Researcher: The target is acylphosphatase from Alphaproteobacteria, and the binder is a nanobody, with each chain numbered sequentially.

Target sequence: MSDQTTAMIVNVTGRVQGVGFRAWTKSEAEARGLSGWVRNEPDGSVSALIEGPGAQVATMLKALEKGPRAARVKDVRAIAGAETETPGFRVLEEG

Starting binder: EVQLVESGGGLVQPGGSLTLSCAASGFTFGKVAFAWYRQAPGKKRELVAGIDSYGYQQYMDSVKGRFTISRDNAKNSVYLQMNSLRAEDTAVYYCAAFVYYSTVLKQYWGQGTLVTVSS

Computed backbone of the complex, before any changes:
Amino acid sequence: MSDQTTAMIVNVTGRVQGVGFRAWTKSEAEARGLSGWVRNEPDGSVSALIEGPGAQVATMLKALEKGPRAARVKDVRAIAGAETETPGFRVLEEG
Amino acid sequence: EVQLVESGGGLVQPGGSLTLSCAASGFTFGKVAFAWYRQAPGKKRELVAGIDSYGYQQYMDSVKGRFTISRDNAKNSVYLQMNSLRAEDTAVYYCAAFVYYSTVLKQYWGQGTLVTVSS
Repeated sequence: MSDQTTAMIVNVTGRVQGVGFRAWTKSEAEARGLSGWVRNEPDGSVSALIEGPGAQVATMLKALEKGPRAARVKDVRAIAGAETETPGFRVLEEG
Repeated sequence: EVQLVESGGGLVQPGGSLTLSCAASGFTFGKVAFAWYRQAPGKKRELVAGIDSYGYQQYMDSVKGRFTISRDNAKNSVYLQMNSLRAEDTAVYYCAAFVYYSTVLKQYWGQGTLVTVSS
């Protein structure tokens, strides 16, 4: 089944900063071959761009609902994102 | 089956306004985000604006301040208010829906509605 590239910007709320969330997100995204970025937001949430085959994006969104062991995810929101021209997954400085 | 039907396209003068509508039917379970994309002749389709399941909005820089996306969940509809239109906004505009839950992400597209901005 040919899978089209999907790009989603996600925002994760809860106890999600200071718990290794960004490093965990990078690792999980790389394991799925996804491109994008992750960063802490000033409001305490974590935002990410998740881009790749739709099936893998879906499993990544599911993984974000749980997060790493130290996290307590309250909610994951997603909105359409612009496709990146840059492959790979990066941790960004706080926005 | 999920269907998205755009309407509201047409010919408009530069500086004018137009409201696009997208009626969704055959709705499925899960969180749903909507977006408007556009495609001008000879160019790749580009994101214009998005709205998530909670109503938070995002816009591309080229349309920020001129376009407003909104949704009416009771009517299963999403809208794009386009003000201060320019020739560069001429394109076919597509409504998209992103339905995600568990291990499935499904992406649905409308047929498109043509917007022409010309004197």

Modeller: All the structures and binding outcomes here are computational predictions, and none has been measured.

Researcher: Does Y54E/F98L reduce the binder's predicted affinity for the target?

Modeller: Yes, predicted affinity decreases, so the starting binder remains the parent sequence. In CDR2, Tyr54 hydrogen-bonds to target Asp75 and rests against Arg77, whereas Glu54 finds no stable partner, perhaps because Asp75 repels it. In CDR3, Phe98 packs against target Met8 and Ala80, but the smaller Leu98 keeps only Met8. Binder Lys31 and Gln107 also lose hydrogen bonds. Either edit could be responsible.

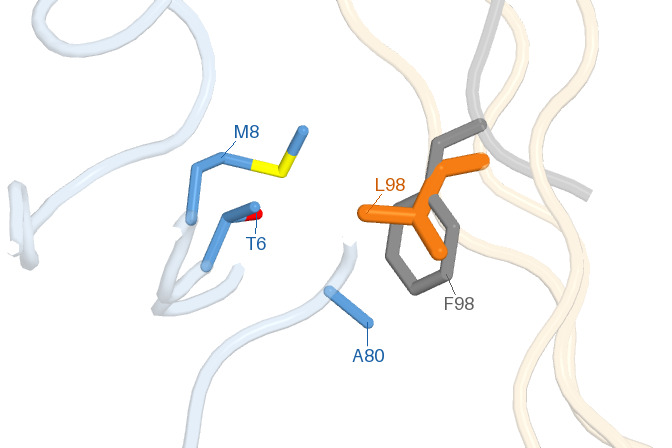
F98L is shown with target Thr6, Met8 and Ala80, with the old side chain gray, the new one orange and target residues blue. Each close-up shows one of several predicted models, with close polar atoms joined by dashes; the discussion ignores those that don't recur across predictions.

Researcher: Tell me whether V104T leaves predicted binding better or worse than the parent sequence's.

Modeller: Neither; modelled binding looks about equal, and the edit is not kept. Valine and threonine at this CDR3 position both just graze target Ala58. They are similar in shape, and so marginal a contact probably tolerates the added hydroxyl.

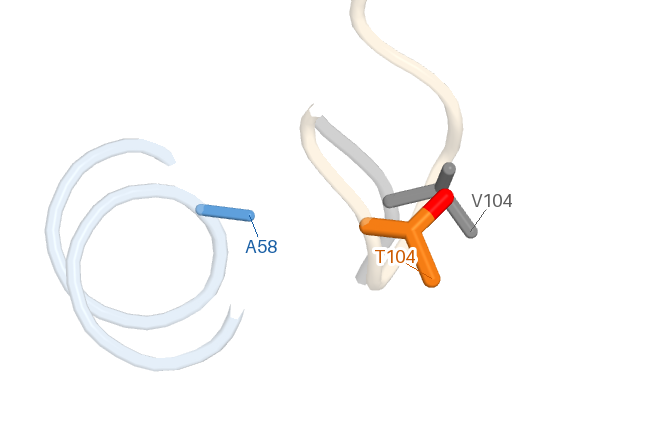
V104T is shown beside target Ala58.

Researcher: Suppose someone swaps in F98S. Is that an upgrade for binding?

Modeller: No, it is a large predicted downgrade, so Phe98 stays. This design has no reliable placement on the target. A small, polar serine probably cannot replace the aromatic ring that covers the nonpolar side chains of target Met8 and Ala80.

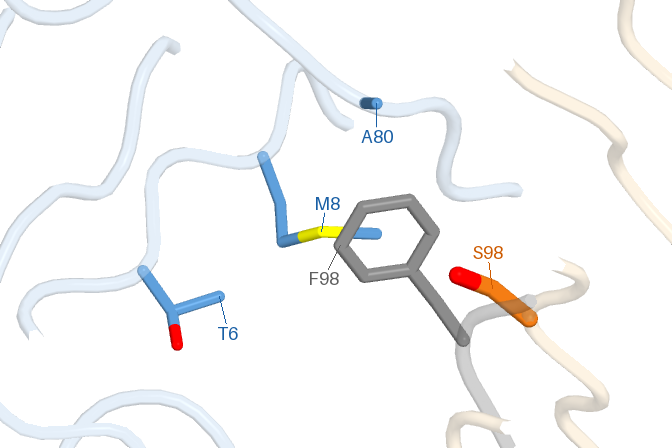
F98S is shown with target Thr6, Met8 and Ala80.

Researcher: With T103D, would the binder hold the target more firmly?

Modeller: No, it is expected to hold about as firmly as before, and the parent sequence stands. Thr103 in CDR3 brushes target Ala58; Asp103 also brushes target Lys62, without forming a salt bridge. Binder Lys31 loses its salt bridge to target Asp75 and its hydrogen bond to the Val76 backbone, which suggests those links are dispensable.

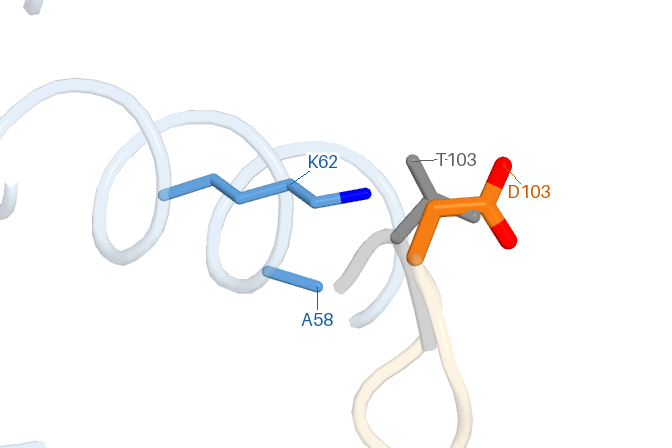
T103D is shown near target Ala58 and Lys62.

Researcher: Is the effect of A35Y on affinity positive, negative or null?

Modeller: Strongly negative in the prediction, so the edit is dropped. Ala35 in CDR1 makes only glancing contact with target Ala80, and with tyrosine there the binding arrangement becomes uncertain. The likely reason is that a bulky ring does not fit where a methyl group sits.

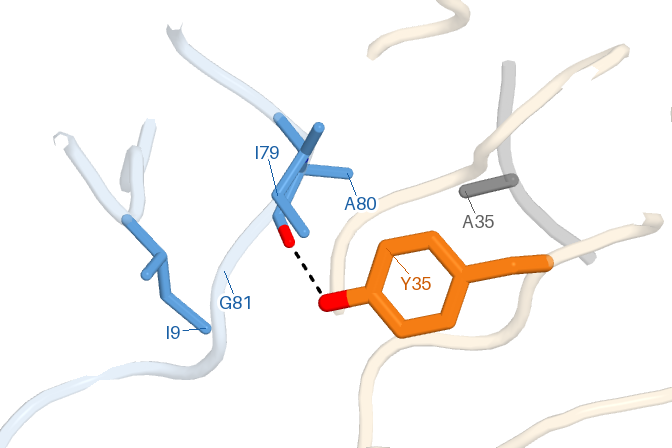
A35Y is shown with target Ile9, Ile79, Ala80 and Gly81.

Researcher: Is the G50E design predicted to strengthen or weaken binding?

Modeller: It is predicted to weaken it greatly, and Gly50 stays. This CDR2 glycine lies just within reach of target Ile79, while the glutamate design yields no trustworthy complex. Adding both bulk and charge beside a hydrophobic residue may keep the surfaces from closing together.

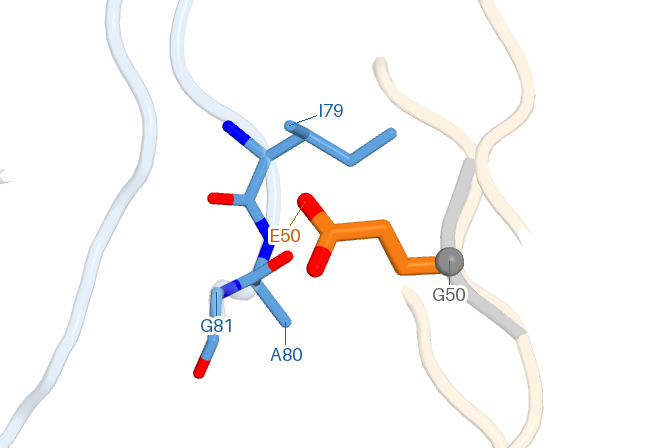
G50E is laid onto the parent sequence's pose, beside target Ile79, Ala80 and Gly81.

Researcher: Does I51F lower the computed affinity?

Modeller: Yes, computed affinity falls, so the edit is discarded. Either side chain at this CDR2 position only skims target Ile79. Binder Lys44, Gln58 and Thr103 gain packing against target Glu85, Ile79 and Thr59, respectively, while binder Lys31 lets go of Asp75 and Val76. T103D tolerates that same loss, so the contacts do not clearly explain the decline.

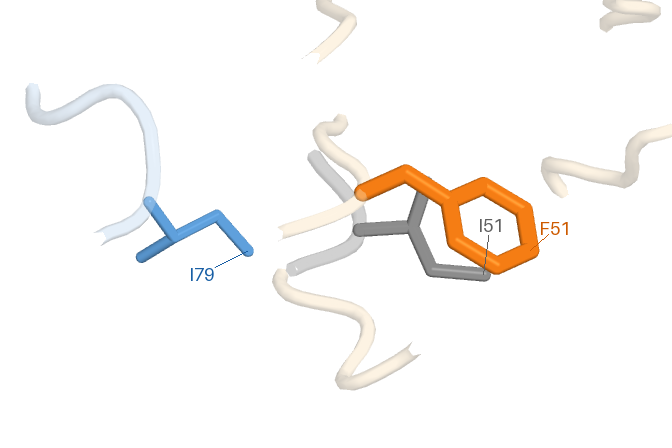
I51F is shown beside target Ile79.

Researcher: Tell me whether I51Y/Y100I should bind better or worse than the parent sequence.

Modeller: Worse, by prediction, and neither edit is kept. Tyr51, like isoleucine, hardly meets target Ile79. Tyr100 in CDR3 lies against target Leu61 and Ala78, but Ile100 merely brushes Leu61. Binder Ser53 gains a backbone hydrogen bond to Ala78 and binder Gln58 leans on Ile79, while the Lys31 links disappear again. Losing the ring at 100 may matter, though an aromatic residue at 51 is already unfavorable alone.

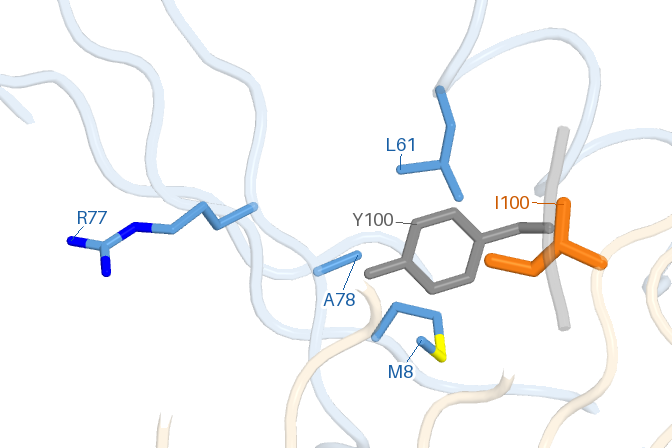
Y100I is shown with target Met8, Leu61, Arg77 and Ala78.

Researcher: Suppose Y54R/Q58R goes in. Would that be an upgrade?

Modeller: Yes, a predicted upgrade, and this design becomes the parent sequence. Arg54 replaces tyrosine's hydrogen bond to target Asp75 with a salt bridge, as binder Lys31 releases Asp75 and Val76. Also in CDR2, Gln58 only grazes target Ile9, Ile79 and Ala80, whereas Arg58 packs against both isoleucines, plausibly through its long hydrocarbon stem. Binder Thr103 gains contact with target Thr59. Charge pairing and packing may both help, but their contributions cannot be separated.

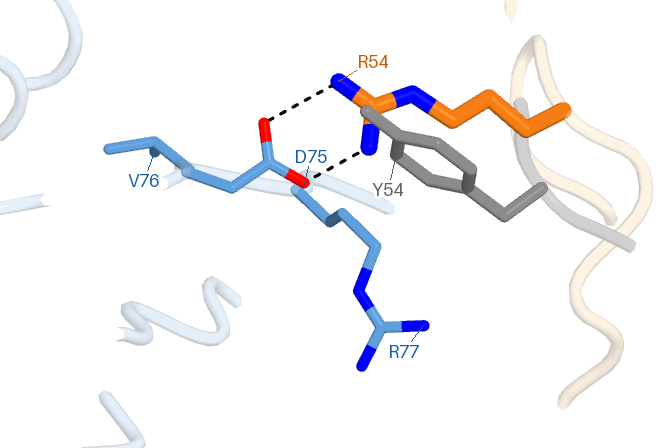
Y54R is shown with target Asp75, Val76 and Arg77.

Researcher: Would adding L105R make the binder hold on more firmly?

Modeller: No, far less firmly in the prediction, so Leu105 stays. In the parent sequence, this CDR3 leucine nestles against target Thr6 and Met8. With arginine, no dependable binding mode emerges, probably because its charged tip is poorly suited to that largely nonpolar patch.

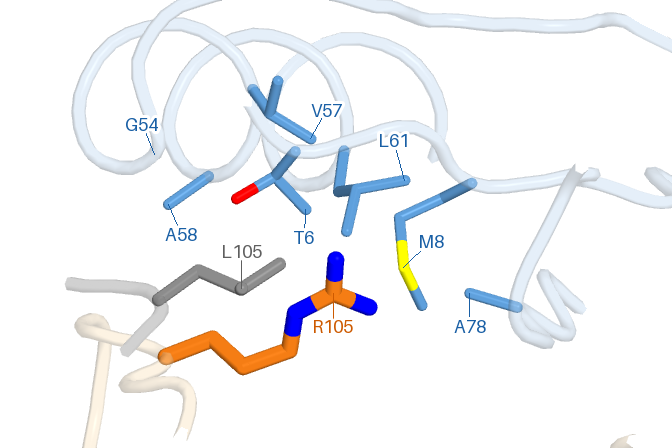
L105R is laid onto the parent sequence's pose, with target Thr6, Met8, Gly54, Val57, Ala58, Leu61 and Ala78.

Researcher: Is the effect of Y56G on affinity positive, negative or null?

Modeller: Positive, as computed, and Y56G joins the parent sequence. Tyrosine and glycine at this CDR2 position both make only faint contact with target Arg77 and Ile79, and binder Thr103 loses its packing against target Thr59. The contacts do not explain the gain. Glycine might let the loop settle more comfortably, but that is conjecture.

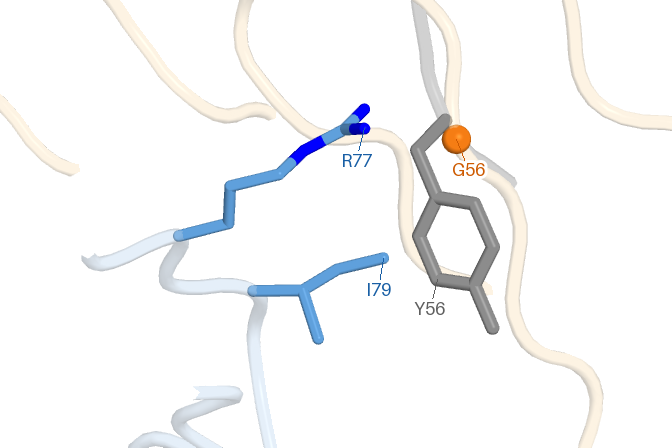
Y56G is shown near target Arg77 and Ile79.

Researcher: Is A33V predicted to strengthen or weaken binding?

Modeller: It is predicted to strengthen it, so it is carried forward too. Ala33 in CDR1 scarcely reaches target Ala78, while Val33 presses against target Met8 and Ile79. The extra methyl groups probably fill a hydrophobic gap over those strands. Other contacts shift: binder Phe98 leaves target Ala80, binder Leu105 trades Met8 for target Gly54 and Val57, and binder Thr103 regains Thr59.

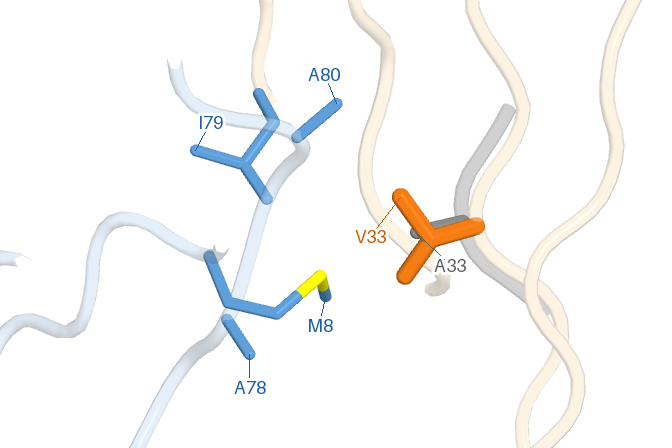
A33V is shown with target Met8, Ala78, Ile79 and Ala80.

Researcher: Does D52P/L105Y reduce the binder's affinity?

Modeller: Yes, predicted affinity drops sharply, and both edits are rejected. Asp52 in CDR2 forms a salt bridge with target Arg77 and packs against Ile79, while binder Leu105 sits against target Thr6, Gly54 and Val57. The edited binder cannot be placed with confidence. Proline removes the charge and restricts the backbone, and tyrosine may crowd the leucine's site; either could be enough.

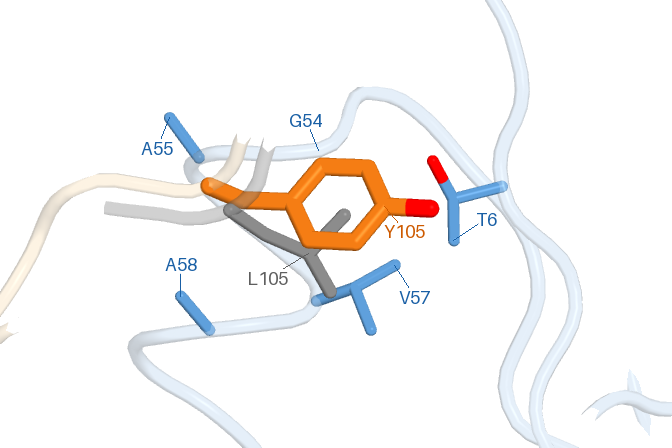
L105Y is laid onto the parent sequence's pose, with target Thr6, Gly54, Ala55, Val57 and Ala58.

Researcher: Tell me whether G50Y/Q107L leaves binding better or worse.

Modeller: Much worse in the modelling, so the parent sequence is unchanged. The bound arrangement is again uncertain. Gln107 in CDR3 hydrogen-bonds to target Thr6 and the Thr5 backbone, which a leucine side chain cannot do. Tyrosine in place of binder Gly50 may collide with the target near Ile79. That would agree with G50E, although this pair isolates neither edit.

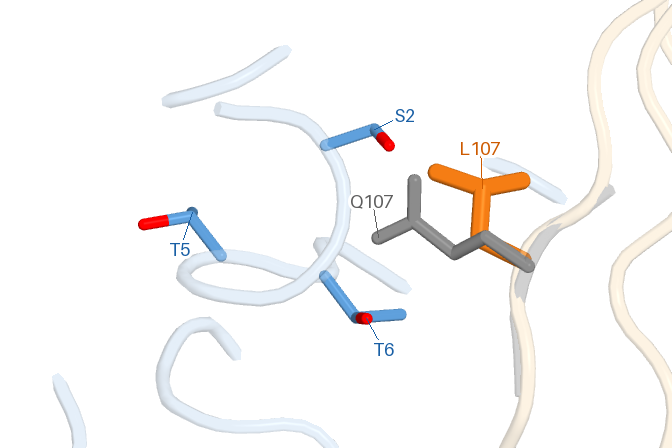
Q107L is laid onto the parent sequence's pose, with target Ser2, Thr5 and Thr6.

Researcher: Suppose someone swaps in K106F. Is that an upgrade?

Modeller: No, the prediction is more of a wash, and Lys106 stays. Neither residue at this CDR3 position keeps a lasting contact with the target, so the ring apparently has nothing to grip. Binder Phe98 loses its packing against target Met8, with no evident cost.

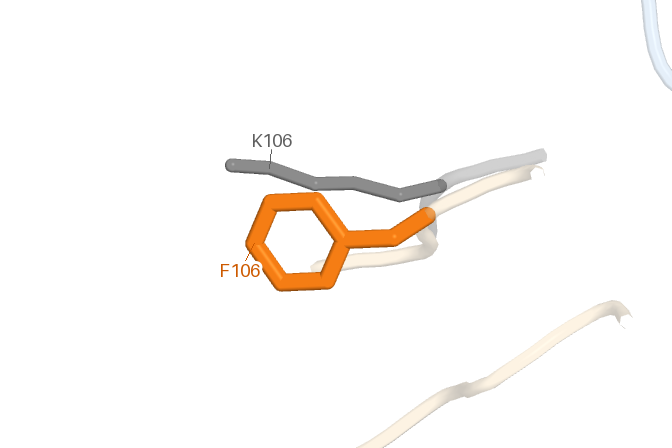
K106F is shown with no target residue close enough to be drawn.

Researcher: With R54N/S102G, would the binder hold the target more firmly?

Modeller: No, it is predicted to hold far less firmly, and the pair is set aside. Binder Arg54 pairs with target Asp75 and lies against target Arg77, despite the arginines' like charges; Asn54 only grazes Arg77. Ser102 in CDR3 lightly touches target Ala58 and Lys62, and Gly102 loses even that. Binder Phe98 regains Ala80 as binder Thr103 leaves Thr59. The missing salt bridge is a plausible cause, but glycine may also loosen CDR3.

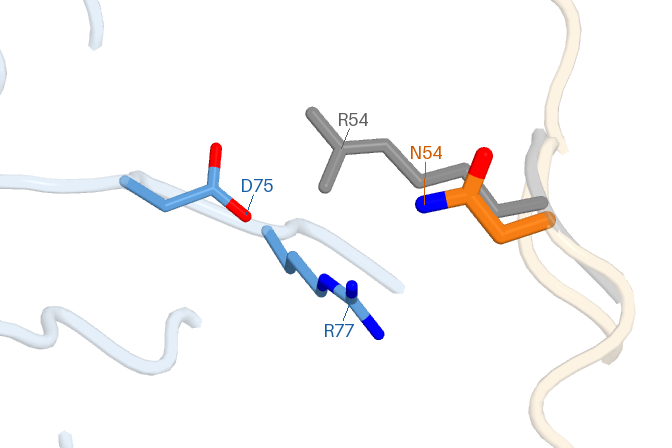
R54N is shown with target Asp75 and Arg77.

Researcher: Is the effect of R54T/Y100A positive, negative or null?

Modeller: Negative for predicted affinity, so neither edit is adopted. Thr54 lacks the salt bridge to target Asp75 and only skims Arg77, while Ala100 gives up tyrosine's packing against target Leu61. Binder Asp52 also loses its bridge to Arg77, and binder Thr103 leaves Thr59. Binder Leu105 exchanges target Val57 for Met8 and a backbone hydrogen bond to target Gly54. Lost charge pairing and lost packing could both contribute.

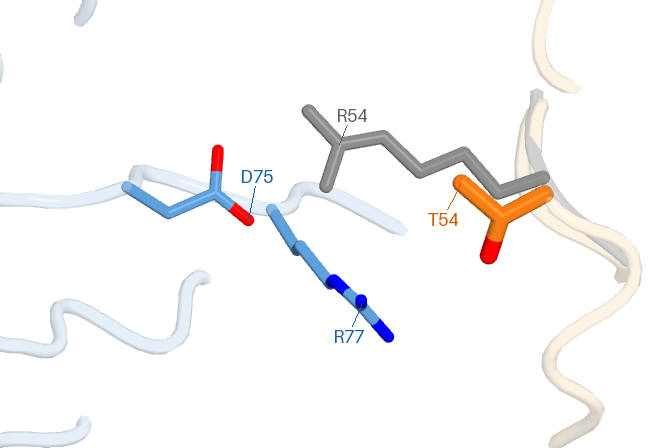
R54T is shown with target Asp75 and Arg77.

Researcher: Which design is best overall?

Modeller: The one carrying A33V/Y54R/Y56G/Q58R. It is predicted to bind far better than the starting binder, and its interface is modelled with confidence.

Final sequence: EVQLVESGGGLVQPGGSLTLSCAASGFTFGKVVFAWYRQAPGKKRELVAGIDSRGGQRYMDSVKGRFTISRDNAKNSVYLQMNSLRAEDTAVYYCAAFVYYSTVLKQYWGQGTLVTVSS

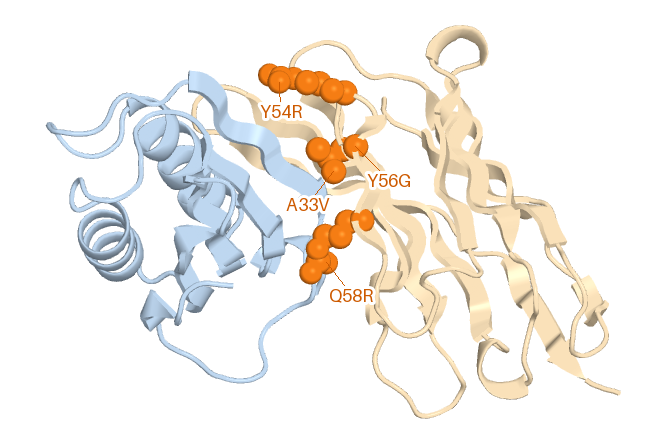
The whole final complex is shown with the target pale blue, the binder pale orange and the side chains that differ from the start as orange spheres.

Researcher: What does this target want from a binder?

Modeller: The predictions favor hydrophobic coverage of its strands and the adjoining helix. On the binder, that means valine at 33 against target Met8 and Ile79, phenylalanine at 98 against Thr6 and Met8, and leucine at 105 against Thr6, Gly54 and Val57. Binder Tyr100, Thr103 and framework Leu47 extend that surface to target Leu61, Thr59 and Ala80, respectively, while binder Arg58 covers Ile9 and Ile79.

They also favor matched polar partners: a positive residue at binder 54 for target Asp75, a negative one at 52 for Arg77, and glutamine at 107 for Thr5 and Thr6. The evidence for 52, 54, 58, 100 and 107 comes from paired edits, so it is less certain, and Leu47 is supported by its contacts alone.

Finally, the predictions favor keeping binder positions 35, 50 and 56 small. They argue against an aromatic residue at 51, serine at 98 or arginine at 105, and suggest little to gain from T103D, V104T or K106F. A faint contact can mark room to fill, as it seems to at 33, or a spot too tight for a large side chain, as it seems to at 35 and 50.